# Minibinder mutants against RlpA

The target was the probable endolytic peptidoglycan transglycosylase RlpA from Actinomycetota.

Target sequence: MGLPPGFASTGVTFEGVASWYGPGFEGNLTANGEIFDPSKFTAASKELPFGTWLYVEFQGRGVIVRINDRGPYADGRVIDLSQAAAEAIGMSGVGWVTIEILVKT

Starting binder: MDPSAKELKKLFKKLFKAIREGDPEKIKEVIEELEKAFEKFMERALEKGIISEDTFEESIEAFKAIIKFIIKRFLQ

All structures and binding outcomes here were predicted, and none was measured.

## L8Q and F69I

The starting binder served as the template, the best design so far. Its L8 (helix 1) packed on target A8, and its F69 (helix 3) on target E47, L48, P49 and I101. With L8Q and F69I, the binder was predicted to bind far less tightly. It had no reliable pose and was dropped. Lost hydrophobic packing at either position could have been responsible.

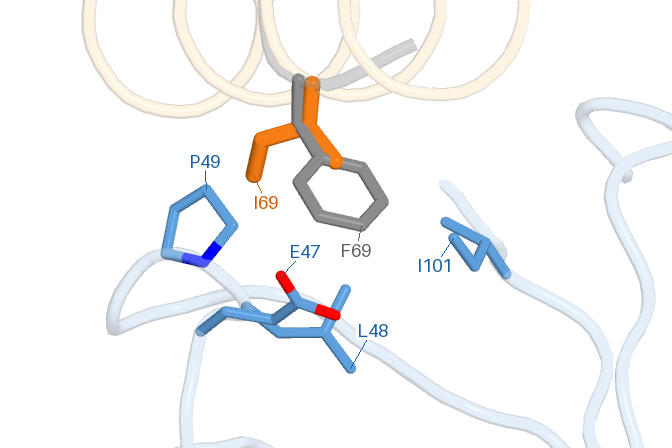
F69I near target E47, L48, P49 and I101, overlaid on the template's pose, with the old side chain gray, the new one orange and target residues blue. The close-ups each come from a single predicted structure, whose polar contacts are dashed; the text goes by what most predictions agree on, which may be fewer bonds.

## K13R

Binder K13, in helix 1, had no stable target contact. For the K13R mutant, modelled binding was about the same. Arginine kept the positive charge and likewise made no lasting contact. The template kept K13.

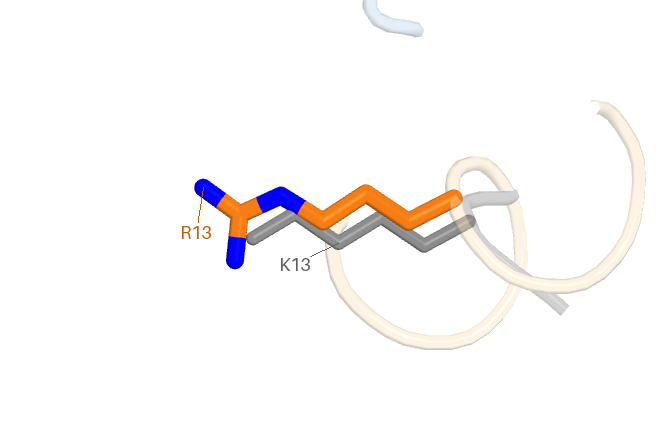
K13R, with no target residue near enough to draw.

## F16N and F38Q

Binder F16 (helix 1) rested on target V12, while F38 (helix 2) grazed target K104. When it came to F16N with F38Q, predicted binding got far worse. No dependable pose emerged, and neither change was kept. Replacing both rings with polar amides may have weakened the interface, the binder's core, or both.

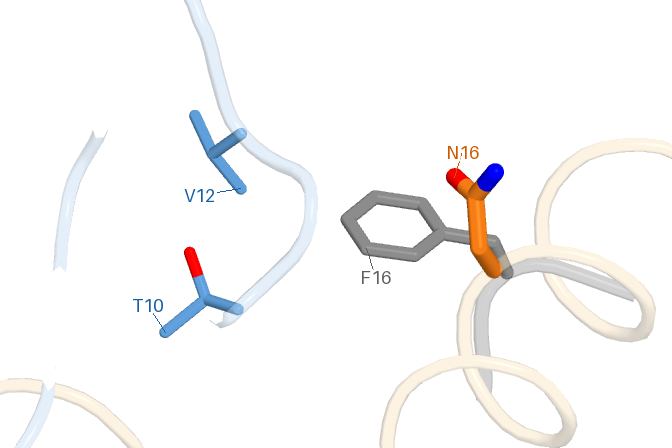
F16N overlaid on the template's pose, near target T10 and V12.

## A62V

Binder A62, in helix 3, only brushed target F50. When A62V was put into the binder, predicted affinity rose sharply. V62 packed on target G51. Glycine has no side chain, so the compact valine probably filled space over the backbone that alanine had left open. This mutant became the template.

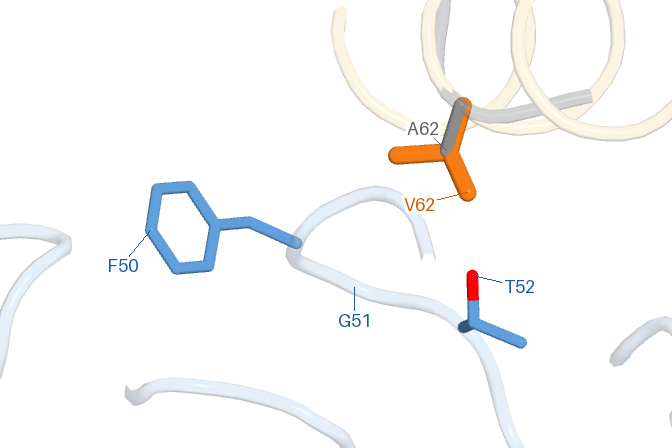
A62V beside target F50, G51 and T52.

## I66T

Binder I66, in helix 3, packed on target T52. After I66T, the binder was predicted to hold on more loosely than the template. T66 only skimmed target P49, T52 and I101, although binder I70 gained packing on target T10. The smaller, more polar threonine seemed to cover this patch less well, and I66 stayed.

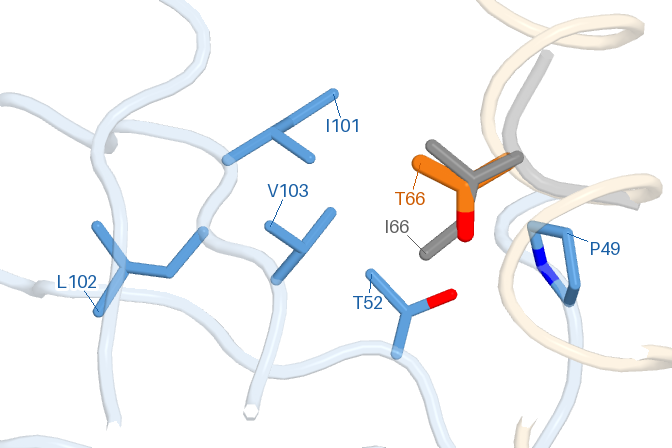
I66T among target P49, T52, I101, L102 and V103.

## D2Q and A5F

Binder D2, in the N-terminal loop, hydrogen-bonded to the backbone of target G6, and A5 (helix 1) sat against target A8. With D2Q and A5F, the binder appeared in the prediction to bind far less tightly. Its placement was uncertain, and the pair was discarded. The ring may have crowded a close contact, or the hydrogen bond may have been lost.

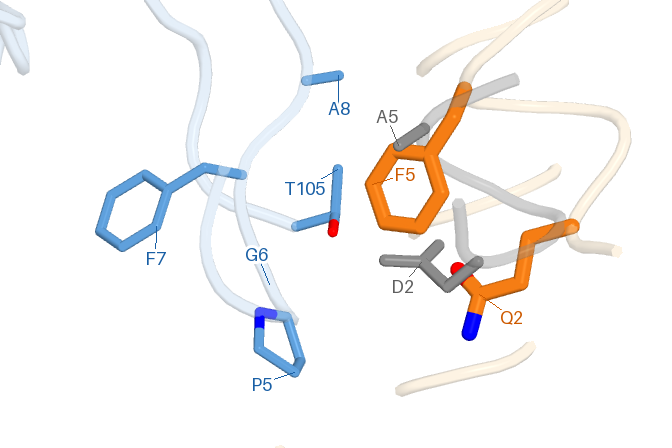
D2Q and A5F near target P5, G6, F7, A8 and T105.

## F38L

In the current template, binder F38 packed on target V103. For the F38L mutant, the interface was computed to bind far worse, with no trustworthy pose. Leucine is also hydrophobic, so the size or flat shape of the ring probably mattered, whether against the target or within the helical bundle. F38 was retained.

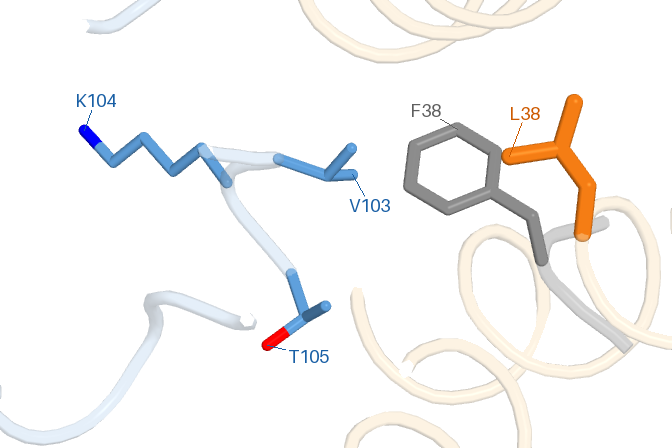
F38L overlaid on the template's pose, near target V103, K104 and T105.

## F41V and F69Y

Binder F41 (helix 2) made no persistent target contact, and F69 lay on target E47, L48, P49 and I101. With F41V and F69Y together, predicted binding got better. V41 packed on target T105, while binder S4 lost its hydrogen bond and packing there. Y69 kept an aromatic ring on target L48, P49 and I101. The gain could have come from either change, and both entered the template.

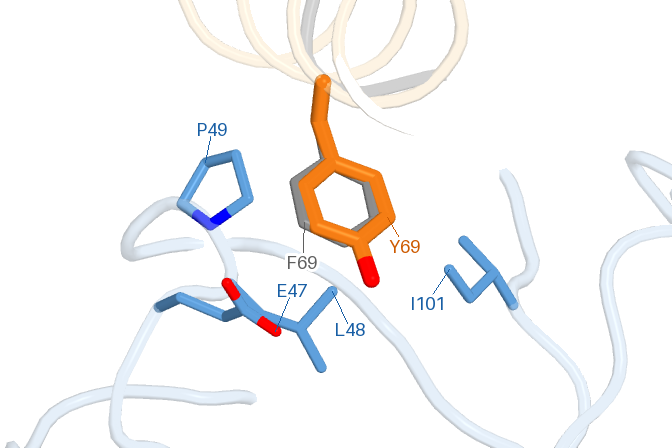
F69Y beside target E47, L48, P49 and I101.

## A65V

Binder A65, in helix 3, packed on target P49. When A65V was introduced, expected affinity fell steeply. V65 still touched the same proline, so the contacts did not explain the drop. A branched side chain may have been too bulky for so close an approach. The template kept alanine.

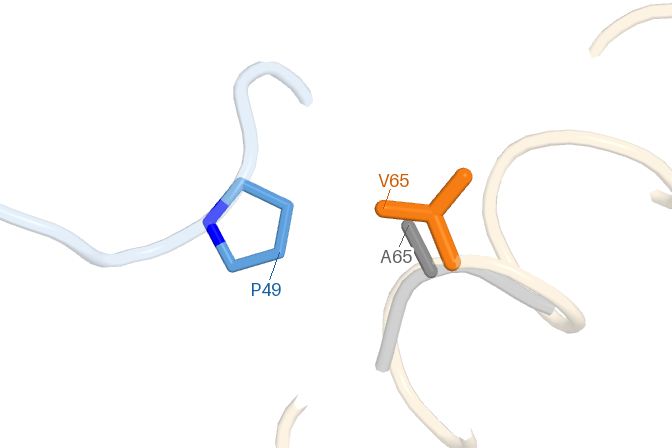
A65V against target P49.

## F12Q

Binder F12, in helix 1, packed on target T10. After F12Q, the modelled binder held on far more loosely than the template. It adopted a different pose, with Q12 hydrogen-bonding to the backbone of target G11 and T13 and packing on V12. These bonds apparently could not make up for the ring's nonpolar packing, and the change was dropped.

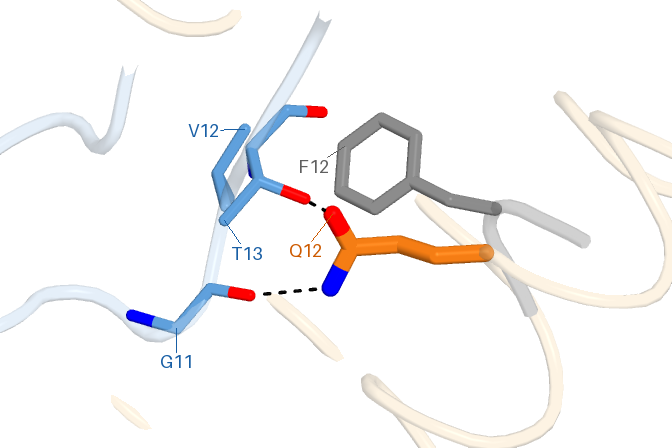
F12Q near target G11, V12 and T13, with the template overlaid on the mutant's pose.

## I66S

Binder I66 still lay against target T52. With I66S, the binder was predicted to bind far less tightly, and it found no convincing pose. Serine offers even less nonpolar surface than threonine, and its larger penalty suggested that this position needed hydrophobic bulk. I66 stayed.

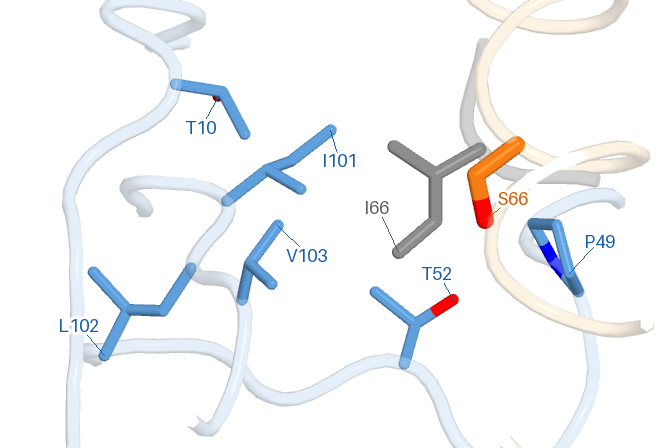
I66S overlaid on the template's pose, near target T10, P49, T52, I101, L102 and V103.

## A45N

Binder A45, in helix 2, had no regular contact with the target. For the A45N mutant, the interface was predicted to bind better. N45 hydrogen-bonded to the backbone of target T105, and binder F38 gained packing on that residue. The longer, polar side chain likely helped by reaching a backbone group, which a methyl could not hydrogen-bond to. This became the template.

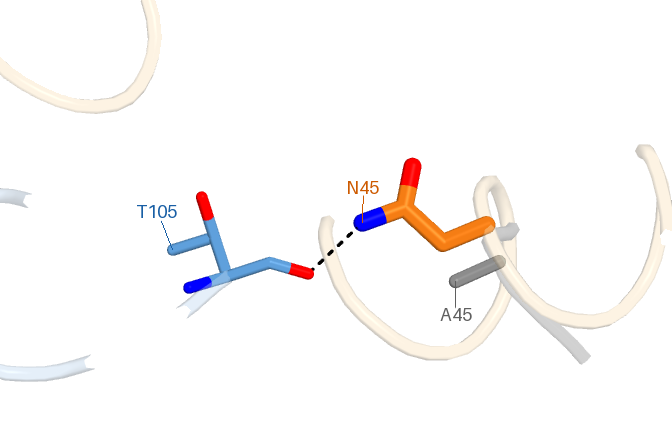
A45N beside target T105.

## K9E and G22R

Binder K9 (helix 1) lightly touched target S9, and G22, in a loop, had no stable target contact. With K9E and G22R, computed binding stayed about where it was. E9 packed on target A8 and S9 and hydrogen-bonded to the S9 backbone, while R22 made no lasting contact. Binder F12 gained packing on target V103, but F38 lost its packing on T105. Gains and losses may have cancelled, and neither change was kept.

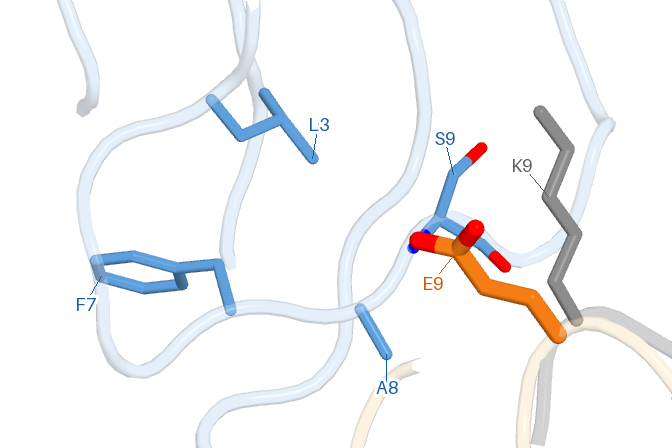
K9E near target L3, F7, A8 and S9.

## E25A and I66T

Binder E25 (helix 2) made no sustained target contact, and I66 packed on target T52. When E25A and I66T went into the binder, predicted affinity fell. A25 did not engage the target, T66 again grazed target P49, T52 and I101, and binder I70 again picked up target T10. The resemblance to I66T alone pointed to threonine as the likely cause. The template was unchanged.

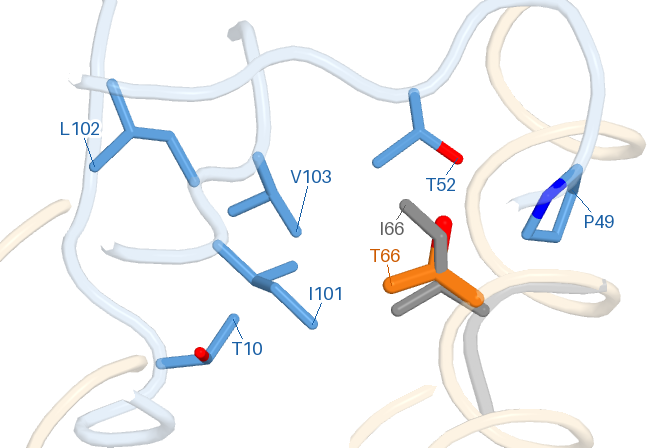
I66T among target T10, P49, T52, I101, L102 and V103.

## I50E

Binder I50, in a loop, had no consistent target contact. After I50E, the binder was expected to hold on about as tightly as the template. E50 also stayed clear, which probably explained why the charge was tolerated, though binder F38 lost its packing on target T105. The change was not adopted.

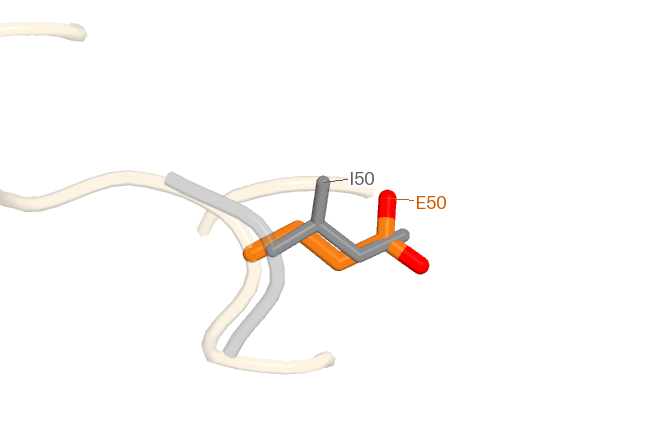
I50E, with no target residue near enough to draw.

## V62Y

Binder V62 packed on target G51. With V62Y, the binder was predicted to bind far less tightly. Y62 still lay on G51, so the contacts alone gave no explanation. Since valine had beaten both alanine and tyrosine, the space probably suited an intermediate size. V62 was retained.

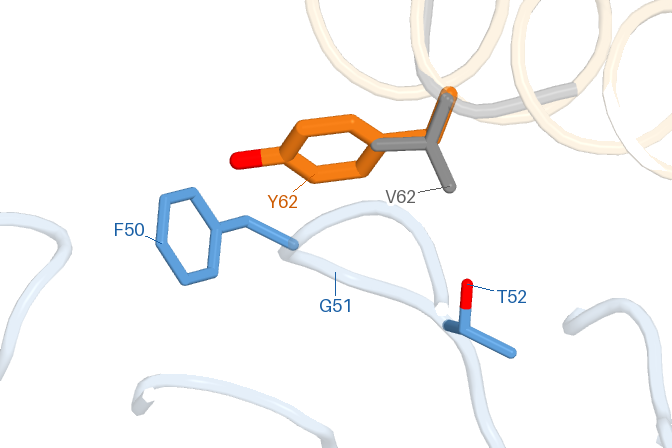
V62Y beside target F50, G51 and T52.

## The best design and what the target wants

The best design carried F41V, A45N, A62V and F69Y. It was predicted to bind far better than the starting binder, with a confidently modelled interface.

Final binder: MDPSAKELKKLFKKLFKAIREGDPEKIKEVIEELEKAFEKVMERNLEKGIISEDTFEESIEVFKAIIKYIIKRFLQ

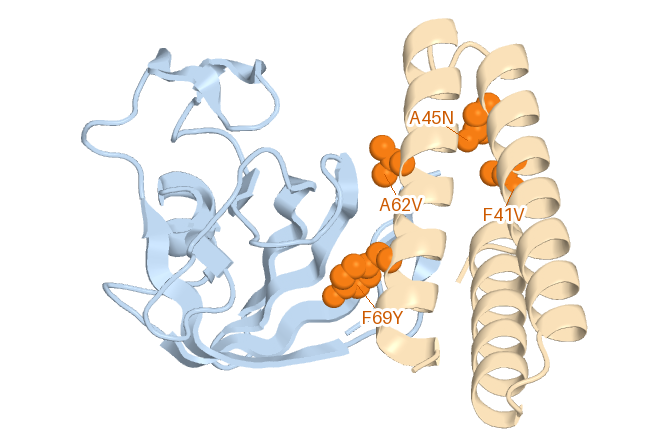
The final complex, with the target pale blue, the binder pale orange and side chains that differ from the start as orange spheres.

The predictions favored a largely hydrophobic face with closely matched side-chain sizes. On binder helix 3, this meant valine at 62 over target G51, a small alanine at 65 against target P49, and a bulky nonpolar residue at 66 on target T52. The aromatic Y69 covered target E47, L48, P49 and I101, though it was never tested alone. Binder F63 on target V103, and I70 and F74 on target V12, completed that face but were never varied.

On helix 1, the predictions favored phenylalanine over glutamine at 12, against target T10. Binder A5 and L8 met target A8, and F16 met target V12, but these were changed only in pairs. On helix 2, binder F38, V41 and M42 packed on target T105, with a preference for the ring at 38 and for an asparagine at 45 that bonded to the T105 backbone.

The changes to avoid, by these predictions, were extra bulk at binder 65, tyrosine at 62, leucine at 38 and polar replacements at 12 or 66. Changes away from the interface, at 13 and 50, made little computed difference, and a new hydrogen bond did not by itself guarantee a gain.